# Nanobody substitutions at the interface with D-alanine–poly(phosphoribitol) ligase subunit 2

The target is D-alanine–poly(phosphoribitol) ligase subunit 2 from Planctomycetia.

Target sequence: MMIDSEPLPKLIKFIQNELMGNSSVTISQDDDLLGGGHIDSMGIMRLIAYLESEFGISVPPEDVTIENFESPRTIATYVQTALNQRS

Starting nanobody (VHH), numbered sequentially along the chain: QLQLVESGGGLVQAGGSLRLSCTASGFAFWMGWFRQGPGKEREFVASINTLLGTTNYADSVKGRFTISRDNAKNTLYLQMNSLKSEDTAVYYCAASNSLYVPNVADPSAWNRWGKGTRVTVSS

Predicted starting complex, target first:
């Protein structure tokens, strides 16, 4: 049984507030984070650290792929899959 | 789907120079060059990490070839100097959609490939 909260709203808030550093900037769940220039290399590392800390998951380097990390929605899906596998 | 298009191949005299280009239609974590000579397996030439700028070269080309990338044009380059007849091959642009690539020299680590551009080095 999963009692965790939805990852997507937390991810969007973190990206907007912590990685972009500007609360007036909004992103949507389908924005291209990698190709759109929203996140640089330091931002990717901070995002991974956030995912591990906030959701209690492990993000091995081989999982950092375009398929998993290109948008907030794909990252949230990846996190949910990892959460489901922890049980 | 990521598209890779090579250009710049041709006939060049030994000791000469040639610059290959590869344009990509989208983002990739790694881009690189492989080559395949007649009757040979595809061999690694050079790679670059698009976020970190880390480069790797095959021993056979170190000091003669330089890989670079123009982020604004989404274009990968291979500057080839001091060319030898053994550099004759079809050169392929390759890309990886994963940040982690355990062995950049392994063609199976690369999941997108161009059609290749032919380089012939004459004596």
């Amino acid at each position: 049984m999963m009692i965790d909260s939805e990852p997507l709203p937390k991810l969007i808030k973190f990206i907007q507030n912590e990685l972009m550093g500007n609360s007036s900037v909004t992103i949507s769940q389908d924005d291209d984070l990698l190709g759109g220039g929203h996140i640089d290399s330091m931002g990717i590392m901070r995002l991974i650290a956030y995912l591990e800390s906030e959701f209690g998951i492990s993000v091995p380097p081989e999982d950092v792929t375009i398929e998993n990390f290109e948008s907030p929605r794909t990252i949230a899906t990846y996190v949910q899959t990892a959460l489901n596998q922890r049980s | 789907q990521l598209q890779l298009v090579e250009s710049g191949g041709g006939l060049v005299q030994a000791g000469g120079s040639l610059r290959l280009s590869c344009t990509a239609s989208g983002f990739a974590f790694w881009m690189g060059w492989f080559r395949q000579g007649p009757g040979k397996e595809r061999e690694f030439v050079a790679s670059i990490n698009t976020l970190l700028g880390t480069t790797n070269y095959a021993d056979s080309v170190k000091g003669r070839f330089t890989i670079s990338r123009d982020n604004a044009k989404n274009t990968l380059y291979l500057q080839m100097n001091s060319l030898k007849s053994e550099d004759t091959a079809v050169y392929y642009c390759a890309a990886s959609n994963s940040l982690y690539v355990p062995n950049v020299a392994d063609p199976s680590a690369w999941n997108r490939w161009g059609k290749g551009t032919r380089v012939t080095v004459s004596s």

All structures and effects on binding are computed, and none has been tested by experiment.

## Binder contacts around the target's L34 and P61–I66

Problem: The starting nanobody is the first template, and its Y100 rests against the target's P61 and E62. Would the Y100E variant be expected to bind less well?

Solution: Yes, far less well, by prediction. The variant cannot be placed reliably on the target. Glutamate removes a ring that covers proline and brings negative charge near E62, and either could hurt.

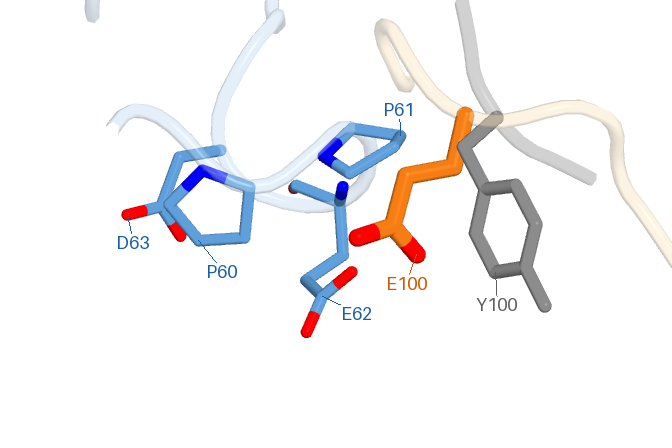
Y100E overlaid on the template's pose, with the old side chain gray, the new one orange and target residues P60, P61, E62 and D63 blue. Throughout, dashed lines are the polar contacts of just the one model drawn; the description keeps to bonds found in a majority of the models.

Problem: The binder's F27 touches the target's L34 and I66. Would F27H make predicted binding weaker than the template's, or stronger?

Solution: Weaker, most likely. No dependable binding arrangement emerges. Histidine is aromatic, but its smaller, more polar ring probably suits these two hydrocarbon side chains poorly.

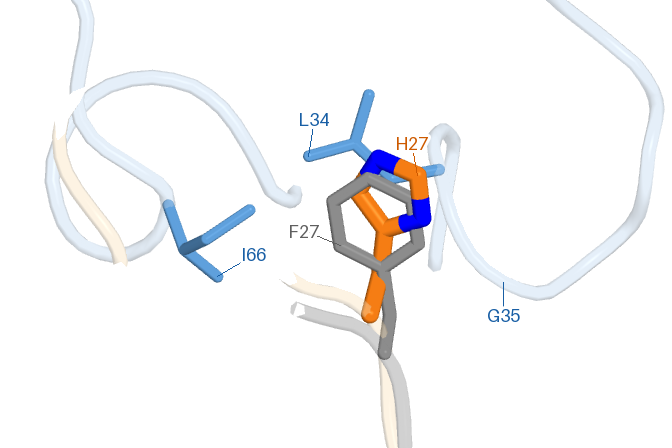
F27H beside target residues L34, G35 and I66.

Problem: Y100N puts an amide in place of the binder ring that meets the target's P61 and E62. What does it do to predicted affinity?

Solution: It lowers it sharply, leaving the modeled complex uncertain. Asparagine is neutral, which suggests that losing the ring is costly even without charge repulsion.

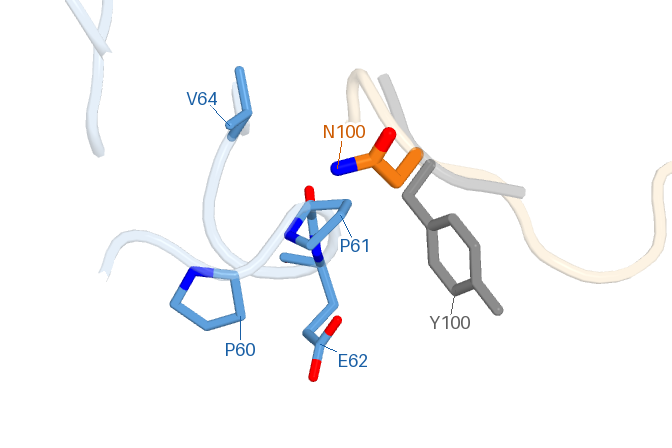
Y100N overlaid on the template's pose, near target residues P60, P61, E62 and V64.

Problem: The binder's N97 lies against the target's I66, and their backbones share a hydrogen bond. Would the N97S variant be predicted to bind less well than the template?

Solution: No, about as well, and the template keeps N97. Serine makes the same contact and hydrogen bond, plausibly because a bond between backbones does not need the side-chain amide.

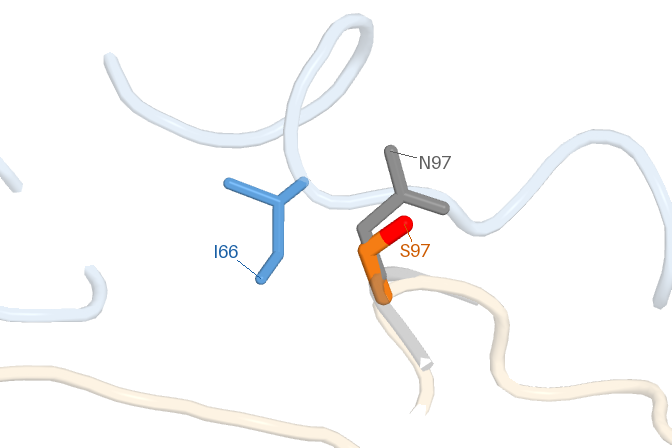
N97S next to the target's I66.

Problem: The binder's S98 only grazes the target's E62, V64 and T65. Would S98R weaken or strengthen modeled binding?

Solution: Strengthen it, most likely, and this variant becomes the template. R98 settles against the target's T65, while the binder's Y100 loses contact with E62. The longer side chain may add useful packing. Its positive charge could also suit this acidic stretch, although no salt bridge appears.

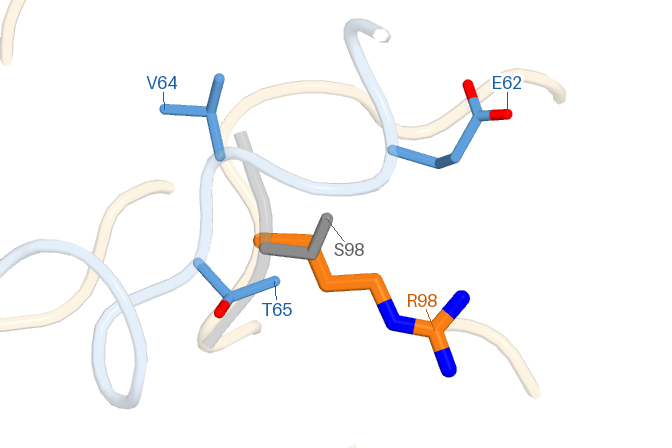
S98R with target residues E62, V64 and T65.

Problem: In the template carrying R98, Y100 contacts only the target's P61. What does Y100V do to computed affinity?

Solution: It lowers it. Valine still reaches P61, so the contact partner alone does not explain the drop. A short, branched side chain may cover proline less fully than a flat ring does.

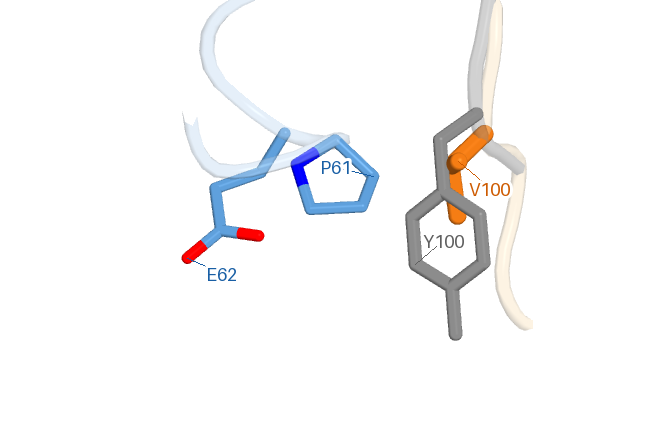
Y100V beside the target's P61 and E62.

## The contact with the target's S41

Problem: The binder's L51 leans on the target's S41 and also makes a backbone hydrogen bond to it. Would the L51T variant be expected to bind less well than the template?

Solution: Yes, the prediction is much poorer, with no trustworthy placement on the target. Threonine is shorter and branches next to the backbone, so it may lose the packing and disturb the hydrogen bond.

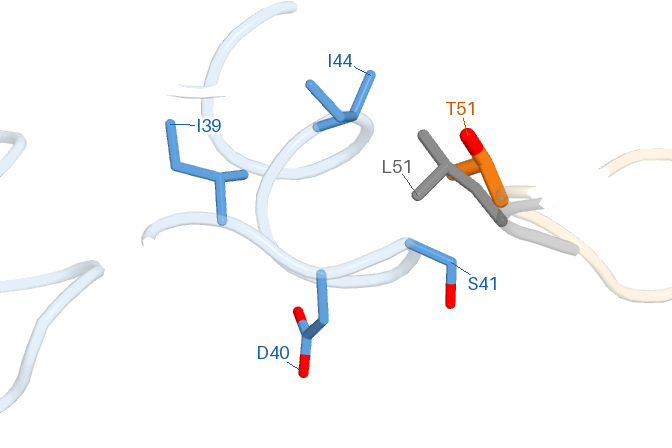
L51T overlaid on the template's pose, near target residues I39, D40, S41 and I44.

Problem: L51N changes the same binder leucine at the target's S41. Would predicted binding be weaker than the template's, or stronger?

Solution: Far weaker, most likely. How this variant would sit is unclear. Asparagine roughly resembles leucine in shape but is polar, which suggests that nonpolar character matters here even though the partner is a serine.

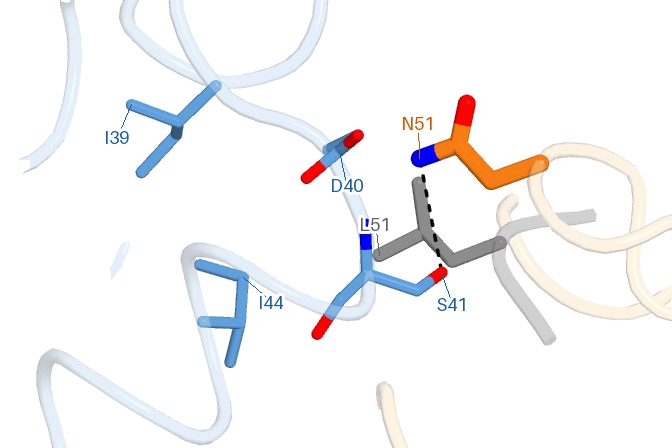
L51N with target residues I39, D40, S41 and I44.

## The surface from the target's L34 across I66 to P61

Problem: F27I replaces the binder ring lying on the target's L34 and I66 with a branched hydrocarbon. What does it do to predicted affinity?

Solution: It lowers it greatly, and no convincing complex emerges. Isoleucine is hydrophobic too, so the position seems to need the reach or flat face of phenylalanine as well.

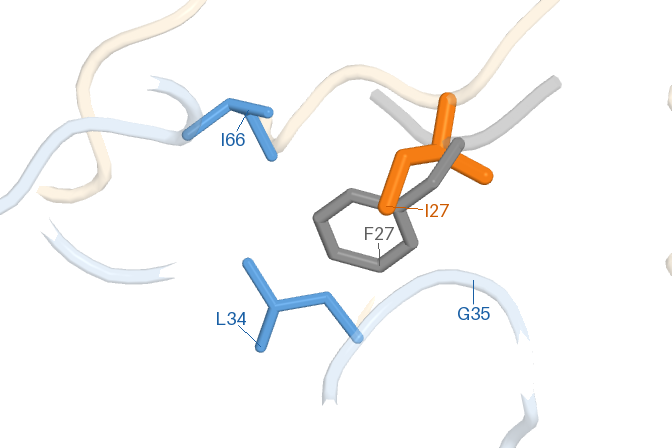
F27I near the target's L34, G35 and I66.

Problem: N97D adds a negative charge where the binder touches the target's I66 and bonds to its backbone. Would this variant be predicted to bind less well than the template?

Solution: No, about as well, so N97 stays. Aspartate preserves both interactions, and the binder's Y100 regains contact with the target's E62. As with serine, a compact side chain appears sufficient.

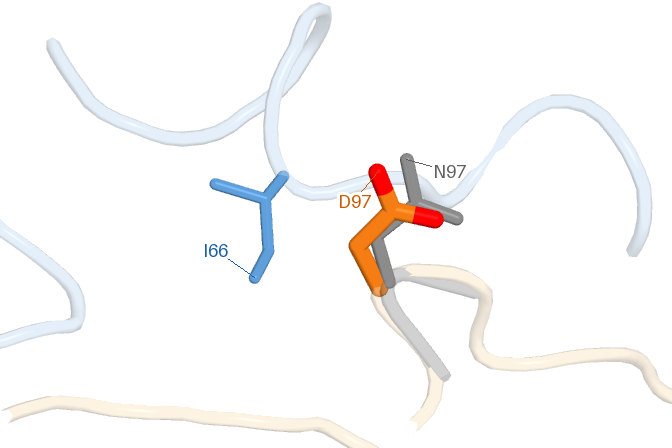
N97D beside target residue I66.

Problem: N97W puts a double ring at that same binder position, whose asparagine touches and hydrogen-bonds to the target's I66. Would modeled binding be weaker or stronger?

Solution: Much weaker, most likely. The variant has no well-defined position on the target. Since serine and aspartate both fit, tryptophan's bulk probably keeps the two backbones from meeting.

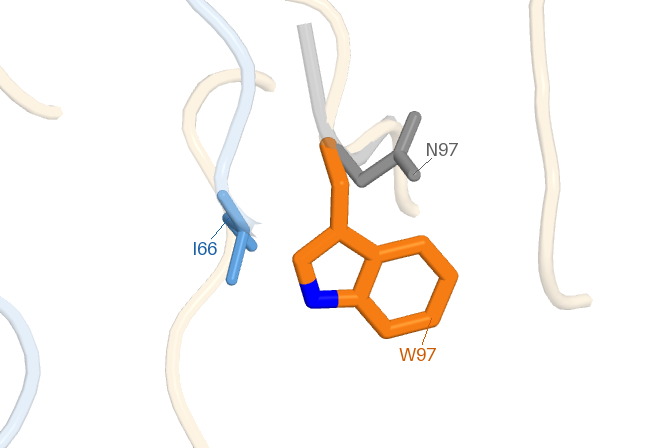
N97W overlaid on the template's pose at the target's I66.

Problem: The binder's Y100 sits against the target's P61. What is Y100T expected to do to affinity?

Solution: Lower it steeply. The modeled arrangement is too doubtful to assign contacts. Threonine is about the size of valine, which costs less in the same template, so polarity seems to compound the loss of the ring.

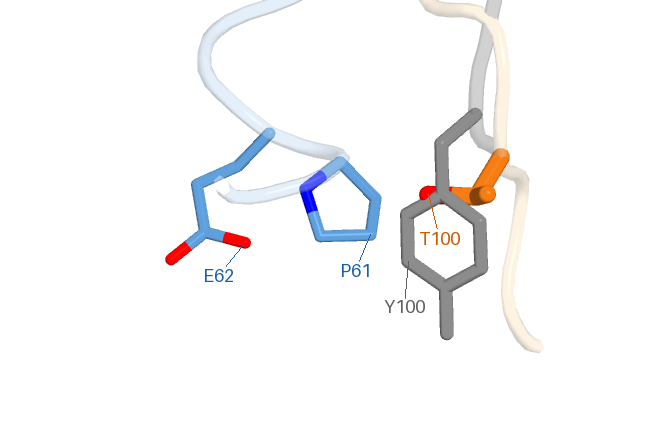
Y100T with target residues P61 and E62.

Problem: The binder's F29 nestles among the target's L34, V64, T65 and I66. Would the F29M variant be expected to bind less well than the template?

Solution: Yes, by a wide predicted margin, and its placement is unreliable. Methionine is nonpolar, but its slim, flexible chain probably cannot fill this space as a rigid ring does.

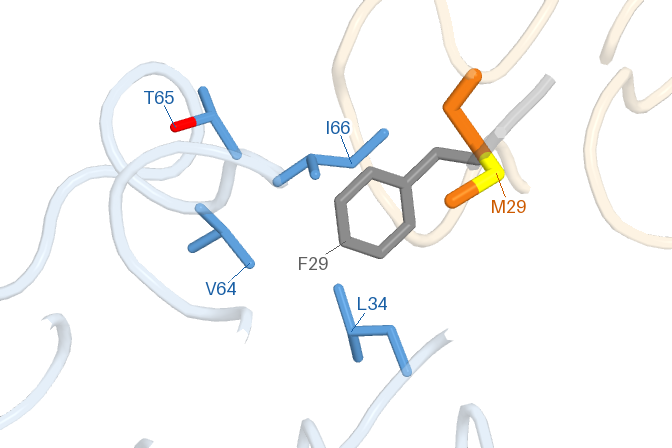
F29M among target residues L34, V64, T65 and I66.

## The target's S41–I48 helix and its neighbors

Problem: The binder's L99 touches the target's V64, with a hydrogen bond joining their backbones. Would L99F make predicted binding weaker or stronger?

Solution: Stronger, most likely, and F99 joins R98 in the template. It keeps both interactions with V64 and extends to S41, I44 and M45 on the target's helix. The binder's F29 also gains contact with I44, and its Y100 with V64. The larger ring probably fills nonpolar space between helix and loop.

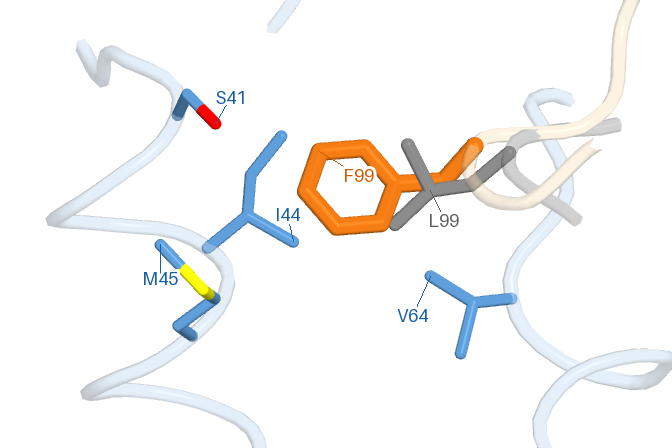
L99F with target residues S41, I44, M45 and V64.

Problem: The binder's F27 now spans the target's L34, G35 and I66. What does F27L do to computed affinity?

Solution: It lowers it substantially. Leucine retains L34 and G35 but loses I66, while the binder's N97 picks up a contact with the target's E67. Leucine appears too short to bridge the whole patch.

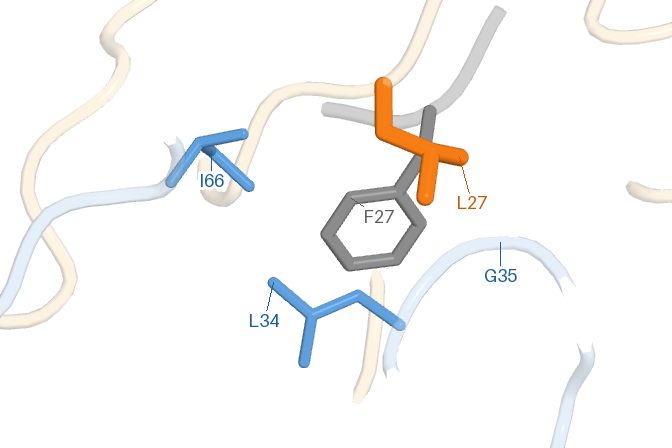
F27L beside target residues L34, G35 and I66.

Problem: The template's F29 contacts the target's L34, I44, T65 and I66. Would the F29L variant be predicted to bind less well?

Solution: Yes, far less well. The modeling settles on no credible arrangement. Like methionine, leucine is hydrophobic but probably lacks the shape to meet all these residues at once.

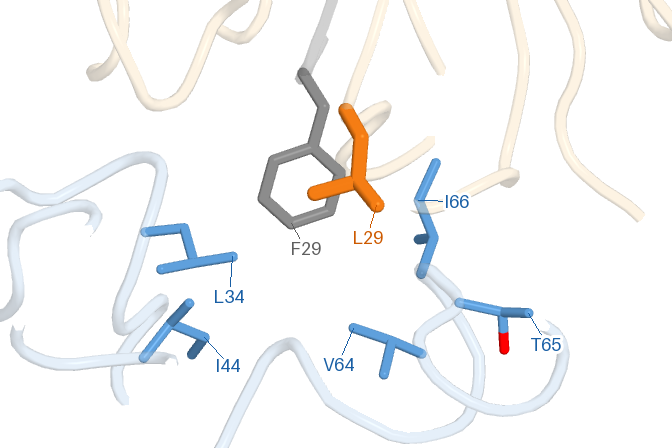
F29L among the target's L34, I44, V64, T65 and I66.

Problem: The binder's F99 presses on the target's S41, I44, M45 and V64 and bonds to the V64 backbone. Would F99S weaken or strengthen modeled binding?

Solution: Weaken it severely, most likely. Where the variant would bind is uncertain. Serine could in principle make the same backbone bond, so the loss of nonpolar packing is the likelier cause.

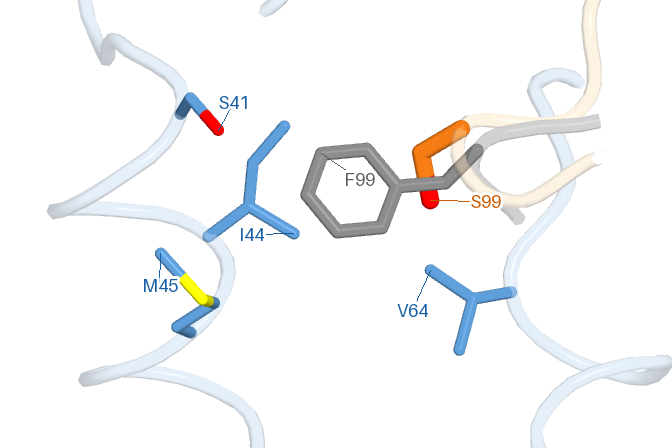
F99S overlaid on the template's pose, near target residues S41, I44, M45 and V64.

Problem: Y100F removes the hydroxyl from the binder ring that now touches the target's P61 and V64. What does it do to predicted affinity?

Solution: It raises it, and F100 enters the template. The ring keeps both contacts and adds the target's M45 and I48. Without a hydroxyl that needs water or a hydrogen-bond partner, it can probably sit closer to these nonpolar side chains.

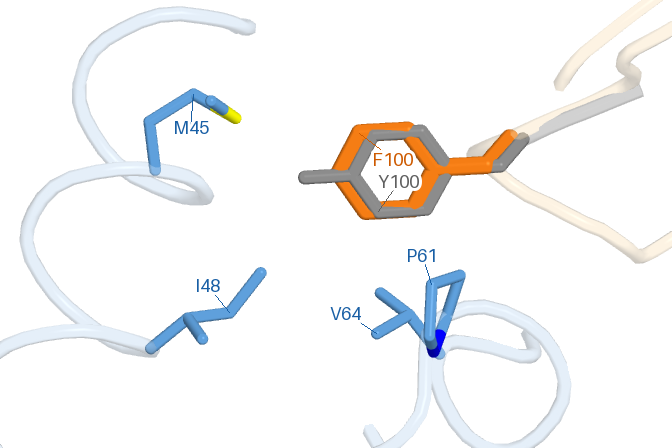
Y100F with target residues M45, I48, P61 and V64.

Problem: F29W enlarges the binder ring that meets the target's L34, I44, T65 and I66. Would this variant be expected to bind less well than the template?

Solution: Yes, much less well, by prediction. Tryptophan keeps L34, I44 and I66 but loses T65. That loss alone hardly explains so large a drop, and the bigger ring may also fit awkwardly.

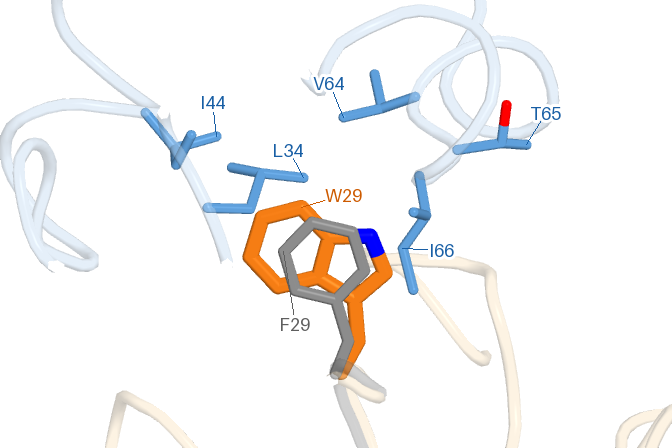
F29W among target residues L34, I44, V64, T65 and I66.

## The whole interface

The best design overall is S98R/L99F/Y100F. It is predicted to bind far better than the starting nanobody, and its interface is modeled with confidence.

Final sequence: QLQLVESGGGLVQAGGSLRLSCTASGFAFWMGWFRQGPGKEREFVASINTLLGTTNYADSVKGRFTISRDNAKNTLYLQMNSLKSEDTAVYYCAASNRFFVPNVADPSAWNRWGKGTRVTVSS

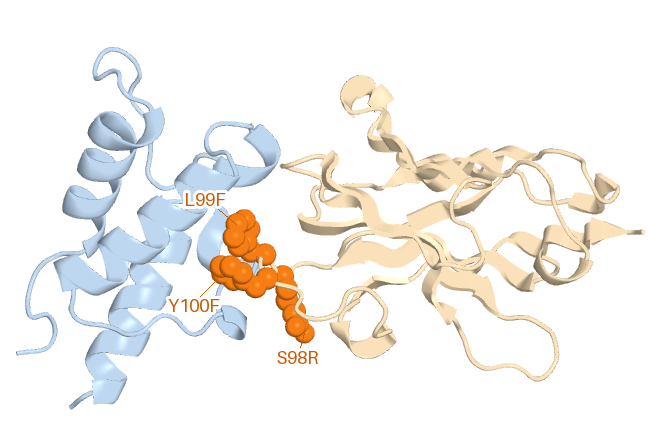
The final complex, with the target pale blue, the binder pale orange and the side chains of S98R/L99F/Y100F as orange spheres.

The predictions favor a binder that covers this largely nonpolar site with phenylalanine rings. The binder's F27 spans the target's L34, G35 and I66, and its F29 fits against L34, I44, T65 and I66. Its F99 and F100 link the target's S41–I48 helix to the stretch around P61 and V64.

Backbone hydrogen bonds join binder positions 97 and 99 to the target's I66 and V64, respectively. Position 97 does about equally well with asparagine, serine or aspartate, all compact. Arginine is favored over serine at binder position 98, though it is not among the final design's main contacts and the reason remains uncertain. Leucine is preferred at binder position 51, which meets the target's S41 alongside the binder's L52.

The predictions argue against small polar residues at binder positions 51, 99 and 100, against glutamate or valine at 100, and against tryptophan at 29 or 97. Hydrophobicity alone appears insufficient at 27 and 29, where every aliphatic replacement tried fares far worse than phenylalanine, and histidine at 27 also falls short.